# Nanobody mutations against an Rpn family nuclease

The target is an Rpn family recombination-promoting nuclease/putative transposase from Bacillota.

Target sequence: MKIQNPHDKFFKETFGNVEVTKDFLNNYLPQNIMNVIDMNTLEPQKDSFINEELQEGFSDMLFKVNINKKEGYIYFVFEHKSYTSIDIAFQLLKYMIEIWESKIKKEKTDKLPMIIPLVIYHGKGS

Starting nanobody, numbered sequentially along its chain: QVQLQESGGGLVQAGGSLRLSCAASGSDGKIDLMGWYRQAPGKQREFVAISGSRAIYYAGSVKGRFTISRDNAKNTVYLQMNSLEPEDTAVYYCNVLVPGYVYWGQGTQVTVSA

Modelled complex:
Amino acid sequence: MKIQNPHDKFFKETFGNVEVTKDFLNNYLPQNIMNVIDMNTLEPQKDSFINEELQEGFSDMLFKVNINKKEGYIYFVFEHKSYTSIDIAFQLLKYMIEIWESKIKKEKTDKLPMIIPLVIYHGKGS
Amino acid sequence: QVQLQESGGGLVQAGGSLRLSCAASGSDGKIDLMGWYRQAPGKQREFVAISGSRAIYYAGSVKGRFTISRDNAKNTVYLQMNSLEPEDTAVYYCNVLVPGYVYWGQGTQVTVSA
């Protein structure tokens, strides 16, 4: 019954394949960050933190991954409409806090796992 | 900015073959992922194939019939489409993903007649 946003469908179809995500991250992340990530543990999560108001312009995917042998996350955001960089940074901070709150509540822990936020923008074509 | 130019579409009889090309220009660096997606009339756009540095992936409906390849020196991605069926009729879009951005082509029509 839900009509899926075409940009959201593209994003989730592409990065829902773990091997595609690993290939992209290997090229996107700096080597010093890659050295502490165990890509063989990368696992997509079903959680989404983009509220309905923002879904027209954003899509997200959360991945669990071991960072320095501890549970961590990569939070992947696709901005399909142009926003100022200030707006996206504030939105990312809000989402990271929501991820931490969700994991703290579900796991009854006071430890904050590392989250690496990544953003992809829709480029202006010809 | 990255600009994409698709070519190779057209009309072909069922069982036939076509080779699509998509050349990327304006990139200031290496392109991470290059892919093909398609949209049939009245349907949503769907994944077809994607090529990374080492990884190649296909939608189940085209696996074994389509082959993606790329020429990194020309920043060009290809889609060899064999054993075409009428259900493959669609506008085929190429895209590229670079760090921080995704770019789309304008699409090329592929029509497979019975």

Nothing here was tested in a laboratory: all structures and binding effects are a model's predictions.

## CDR3 and the target's strands

What do Y101H and V102T do to the starting nanobody, the initial baseline? Binder Y101 rests on target Y121, while binder V102 packs against target F10, F78 and I120 and makes backbone hydrogen bonds with Y121 and G123. The pair is predicted to destabilize the complex greatly, leaving no reliable pose. A polar threonine may suit that hydrophobic patch poorly, but neither mutation is isolated.

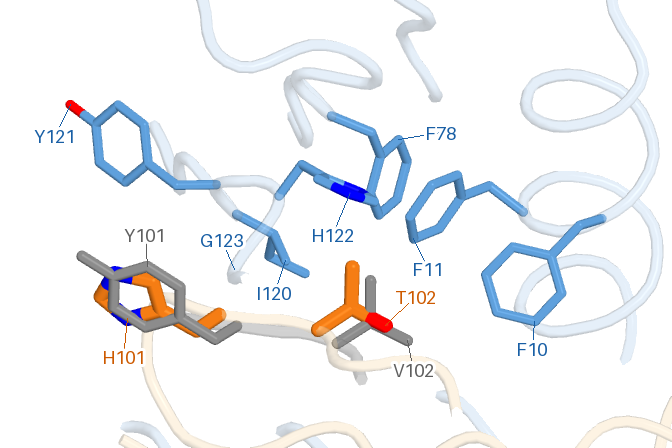
V102T and Y101H near target F10, F78, I120 and Y121, with old side chains gray, new ones orange and target residues blue. These views use one predicted model apiece and draw its polar contacts as dashes; the text counts only contacts that most of the models share.

How do V98K and Y101L fare, given that V98 only grazes target F24 and Y101 lies on target Y121? They are predicted to destabilize the complex. Both new residues keep those contacts, but binder R45 loses its backbone hydrogen bond to target K9, and binder W104 leaves target H122. Which mutation is responsible is unclear.

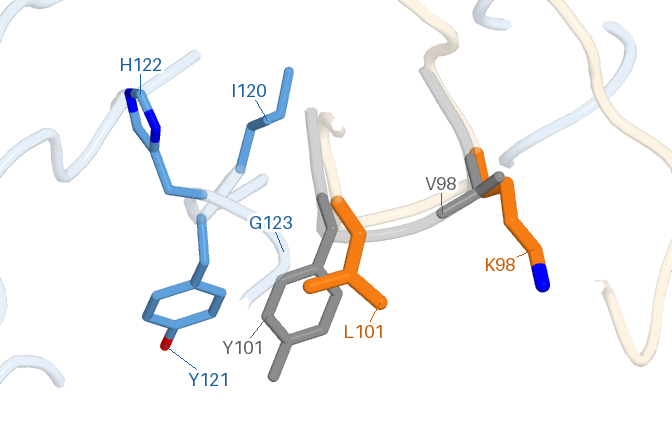
Y101L and V98K, with target I120, Y121, H122 and G123.

What if V102G alone removes the side chain lying against target F10, F78 and I120? Strong destabilization is predicted, with no trustworthy pose. Valine probably both fills the hydrophobic patch and favors the extended backbone that pairs with the target.

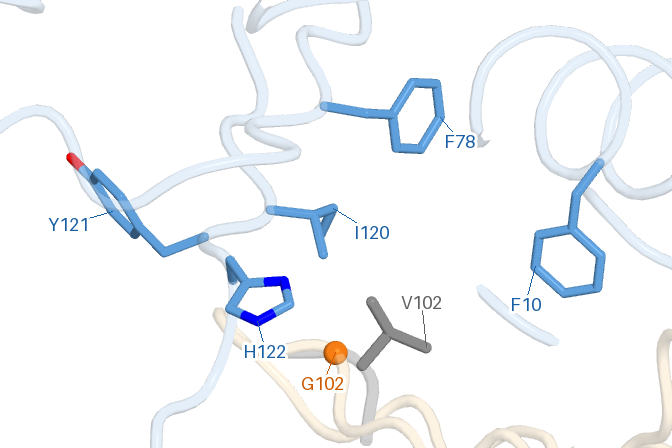
V102G, with target F10, F78 and I120.

## CDR2 and its surroundings

Binder R54 and A55 both hydrogen-bond through their backbones to target D23, which A55 also packs against. What follows from R54T with A55R? This trial is predicted to destabilize the complex. R55 forms a salt bridge with target E19, but both backbone bonds disappear, as does binder S53's bond to target N27. The salt bridge apparently cannot repay those losses.

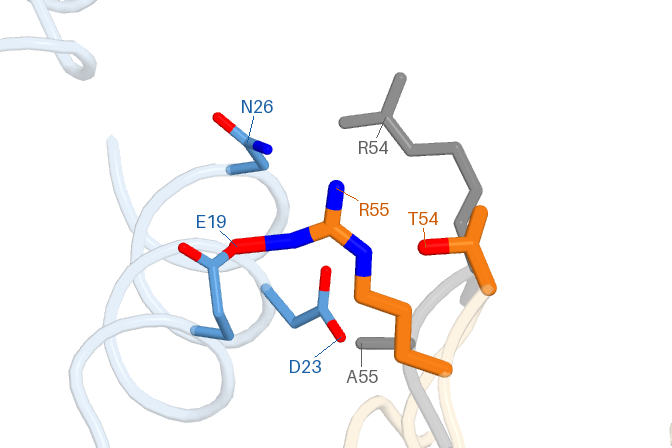
A55R and R54T, with target E19, D23 and N26.

What happens with Y57L and Y103T, when Y57 covers target N17, E19 and V20, and Y103, in CDR3, touches target G123 and K124? The model predicts severe destabilization and cannot place the binder with confidence. Losing two aromatic surfaces may be too costly, though their shares cannot be separated.

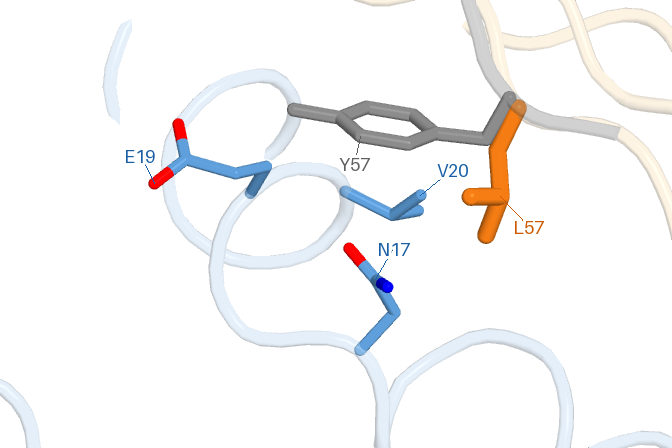
Y57L, with target N17, E19 and V20.

## The tip of CDR3

Binder G100 offers only a backbone hydrogen bond to target Y121. What does G100E change? Predicted stability stays about the same, so the starting design remains the baseline. Glutamate keeps the bond and packs on target Y28 and Y121, but lost contacts with target F15, F24 and F78 elsewhere may cancel the gain.

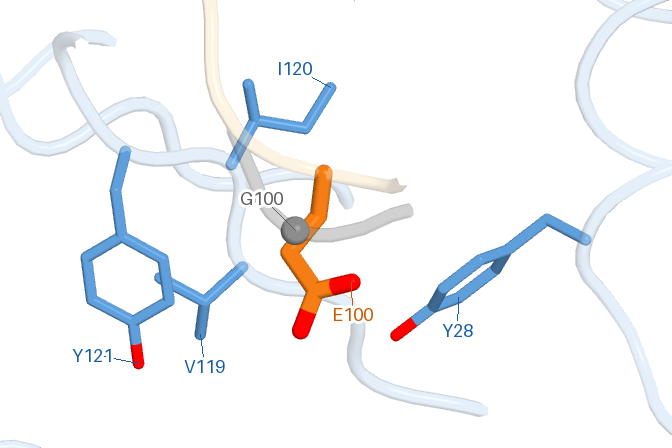
G100E, with target Y28, V119, I120 and Y121.

And G100N, replacing the same glycine bonded to target Y121? It is predicted to stabilize the complex and becomes the baseline. Asparagine keeps that bond, packs on target Y28 and I120, and hydrogen-bonds to Y28 and the V119 backbone. Its short, neutral amide seems to reach polar partners that glutamate misses.

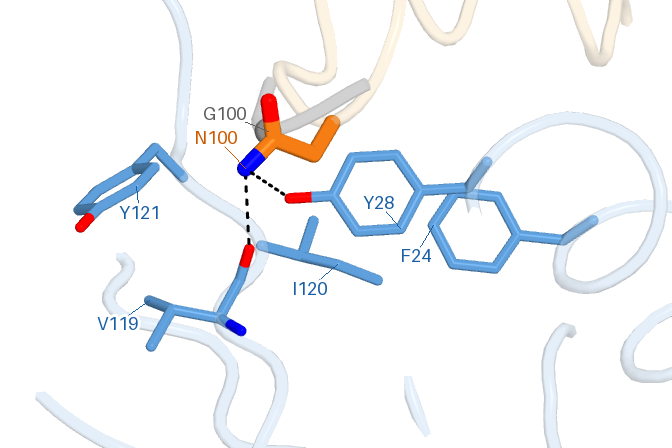
G100N, with target F24, Y28, V119, I120 and Y121.

## The helix carrying D23 and N27

Binder S53 hydrogen-bonds to target N27 and, through its backbone, to target D23. What is the effect of S53K? The model expects little change, and the baseline stands. Lysine retains the backbone bond and packs on N27 instead of bonding to it, suggesting that the backbone matters more here.

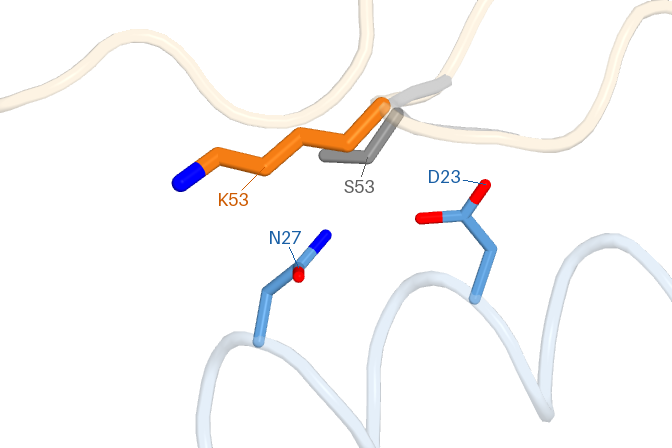
S53K, with target D23 and N27.

What comes of D32L with Y57N? In CDR1, D32 hydrogen-bonds to target N27 but sits near the like-charged target D23, while Y57 covers target N17, E19 and V20. Together the mutations are predicted to stabilize the complex, and both join the baseline. L32 packs on target F24, N27 and Y28, whereas N57 touches only N17. Trading charge repulsion for hydrophobic packing is a plausible reason, although neither mutation is tried alone.

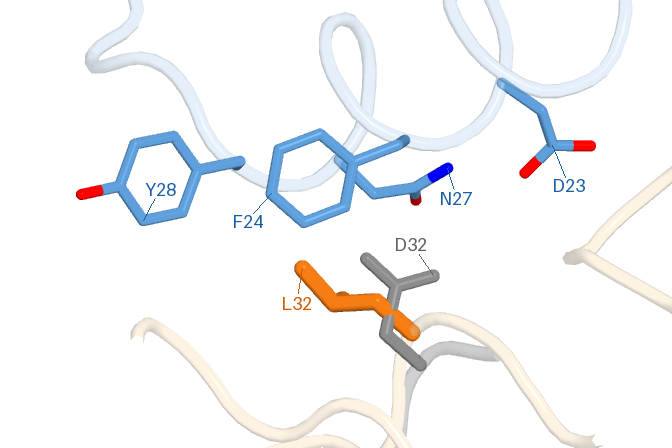
D32L, with target D23, F24, N27 and Y28.

How does R54S fare, where arginine bonds to target D23 through its backbone? Stability is predicted to hold roughly steady, and R54 stays. Serine preserves that bond and adds another to D23, so the long, charged side chain appears dispensable.

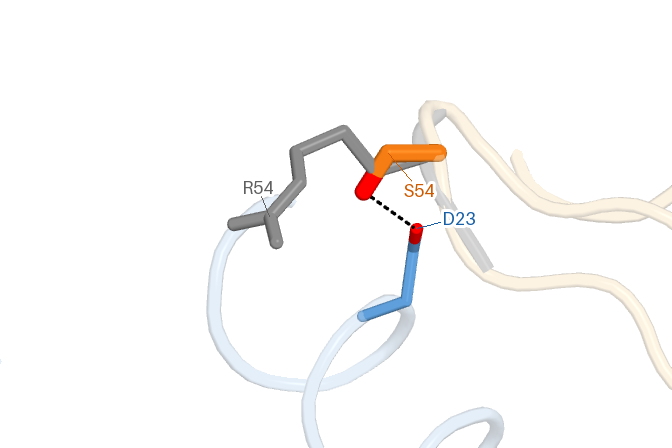
R54S, with target D23.

## Around target Y28

Binder N100 hydrogen-bonds to target Y28, V119 and Y121, and binder Y103 rests on target G123. What do N100H and Y103W bring? They are predicted to leave stability much as it is, and are not kept. Histidine retains the Y28 and Y121 bonds but loses V119, while tryptophan also reaches target K124. Either the V119 bond is optional or the changes offset each other.

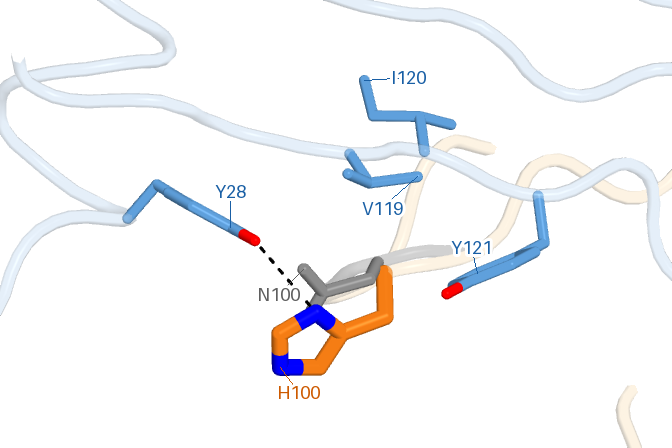
N100H, with target Y28, V119, I120 and Y121.

What does L32F do where leucine meets target F24, N27 and Y28? It is predicted to destabilize the complex. Phenylalanine keeps F24 and N27 but loses Y28, and neighboring binder L33 loses target F24. The rigid ring probably fits less well than a branched aliphatic chain.

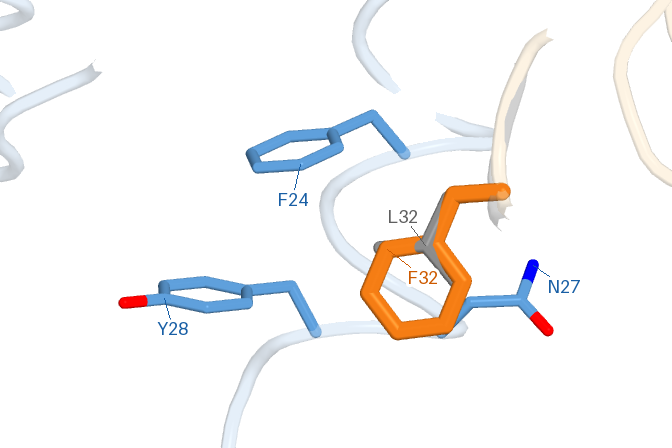
L32F, with target F24, N27 and Y28.

## CDR2 beside V20 and D23

Binder G52 scarcely contacts target D23. What results from G52N? A large destabilization is predicted. Asparagine packs on target V20, but binder L32 loses target Y28, and binder L33 loses target F15 and F24. The added side chain may shift the binder enough to loosen CDR1's hydrophobic contacts.

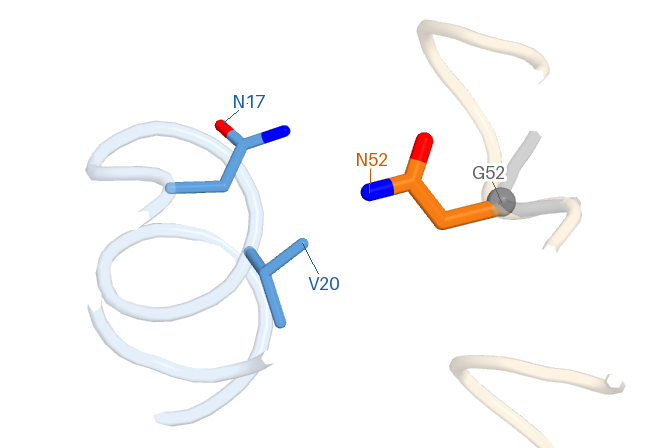
G52N, with target N17 and V20 and the old binder laid onto the new pose.

S53 now hydrogen-bonds to target D23 and N27, with an additional backbone bond to D23. What about S53H? The prediction is essentially unchanged, and serine stays. Histidine keeps only the backbone bond, which again points to that bond as the main contribution.

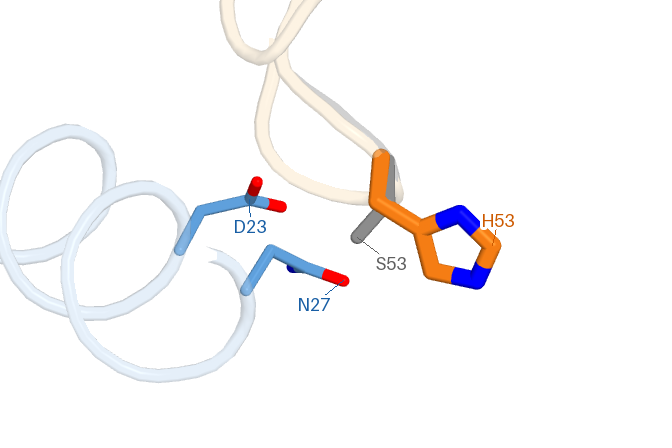
S53H, with target D23 and N27.

## The flanks of CDR3 and CDR2

What does Y103N do where tyrosine lies on target G123? The model predicts a less stable complex. Asparagine only brushes target K124, and binder Y101 also loses G123. A broad ring seems useful here, consistent with tryptophan being tolerated earlier.

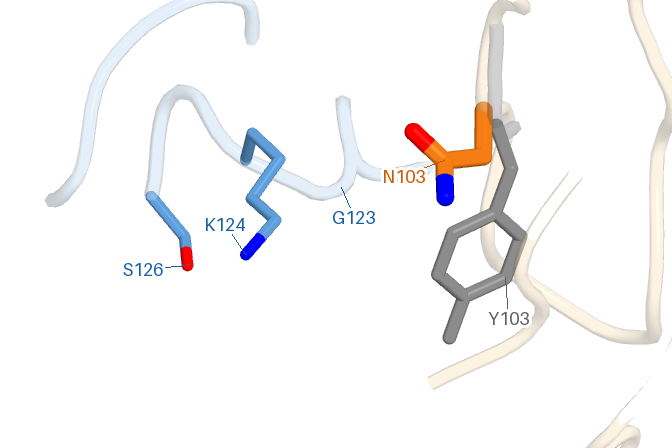
Y103N, with target G123, K124 and S126.

Binder I50 packs on target T14 and V20, and binder Y101 on target Y121 and G123. How do I50S and Y101L fare together? They are predicted to destabilize the complex. L101 keeps both contacts, but S50 hardly reaches V20, and binder L33 loses target F15 and F24. Lost hydrophobic bulk at position 50 is a likely cause, though Y101L appears in both this and an earlier destabilizing pair.

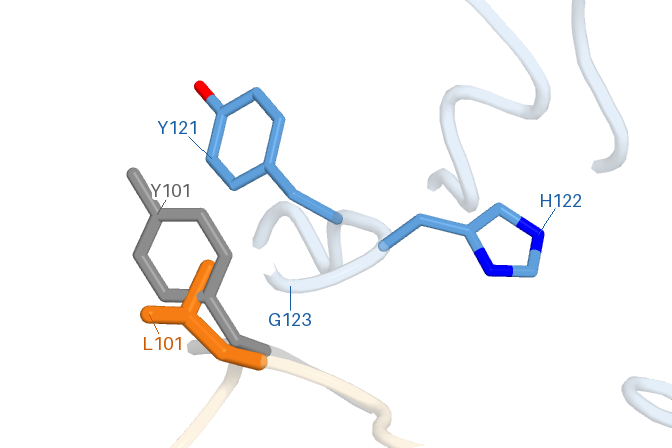
Y101L, with target Y121, H122 and G123.

What follows from A55V with N57V? A55 packs on target E19, V20 and D23 and bonds to D23 through its backbone, while N57 touches target N17. Predicted stability barely moves, and the baseline is retained. V55 keeps its E19 and D23 packing but loses V20 and the bond, and V57 just skims N17 and V20. The contacts do not explain why these losses cost so little.

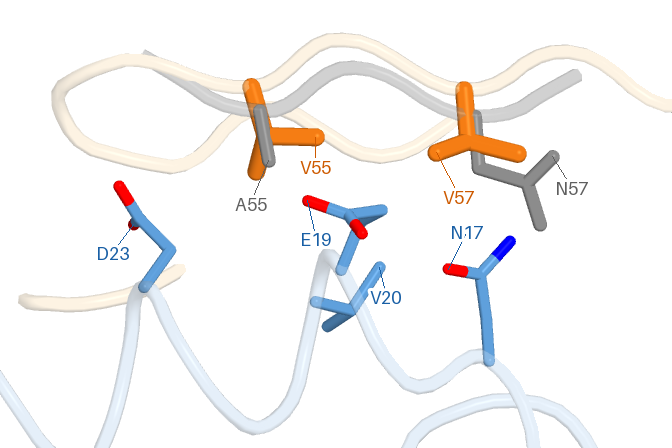
A55V and N57V, with target N17, E19, V20 and D23.

## What the target wants

The best design carries D32L, Y57N and G100N. It is predicted to form a far more stable complex than the starting nanobody, with moderate confidence in the modelled interface.

Final sequence: QVQLQESGGGLVQAGGSLRLSCAASGSDGKILLMGWYRQAPGKQREFVAISGSRAINYAGSVKGRFTISRDNAKNTVYLQMNSLEPEDTAVYYCNVLVPNYVYWGQGTQVTVSA

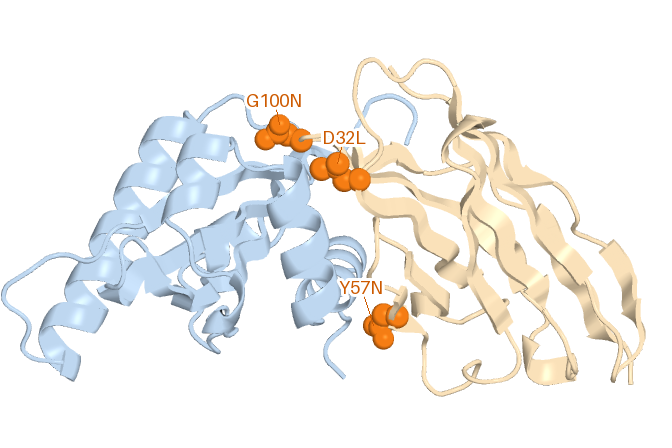
The whole final complex, with the target pale blue, the binder pale orange and side chains that differ from the start as orange spheres.

The predictions favor a CDR3 that pairs its backbone with target Y121 and G123, with valine at binder position 102 against target F10 and F78. Position 100 suits a neutral polar side chain that hydrogen-bonds to target Y28, and position 103 suits an aromatic ring. Keeping Y101 is prudent, although it is never changed alone.

Along the target's helices, the predictions favor leucine at binder position 32, glycine at 52 and probably a hydrophobic residue at 50, with binder L33 resting on target F15, V20 and F24. Binder positions 53 to 55 tolerate some side-chain variety, seemingly while most backbone bonds to target D23 survive, and position 57 need not be aromatic.

The changes to avoid are stripping V102, adding bulk at 52, placing phenylalanine at 32 and shrinking Y103 to a small polar residue. An acid at binder position 32, close to target D23, is probably unhelpful too.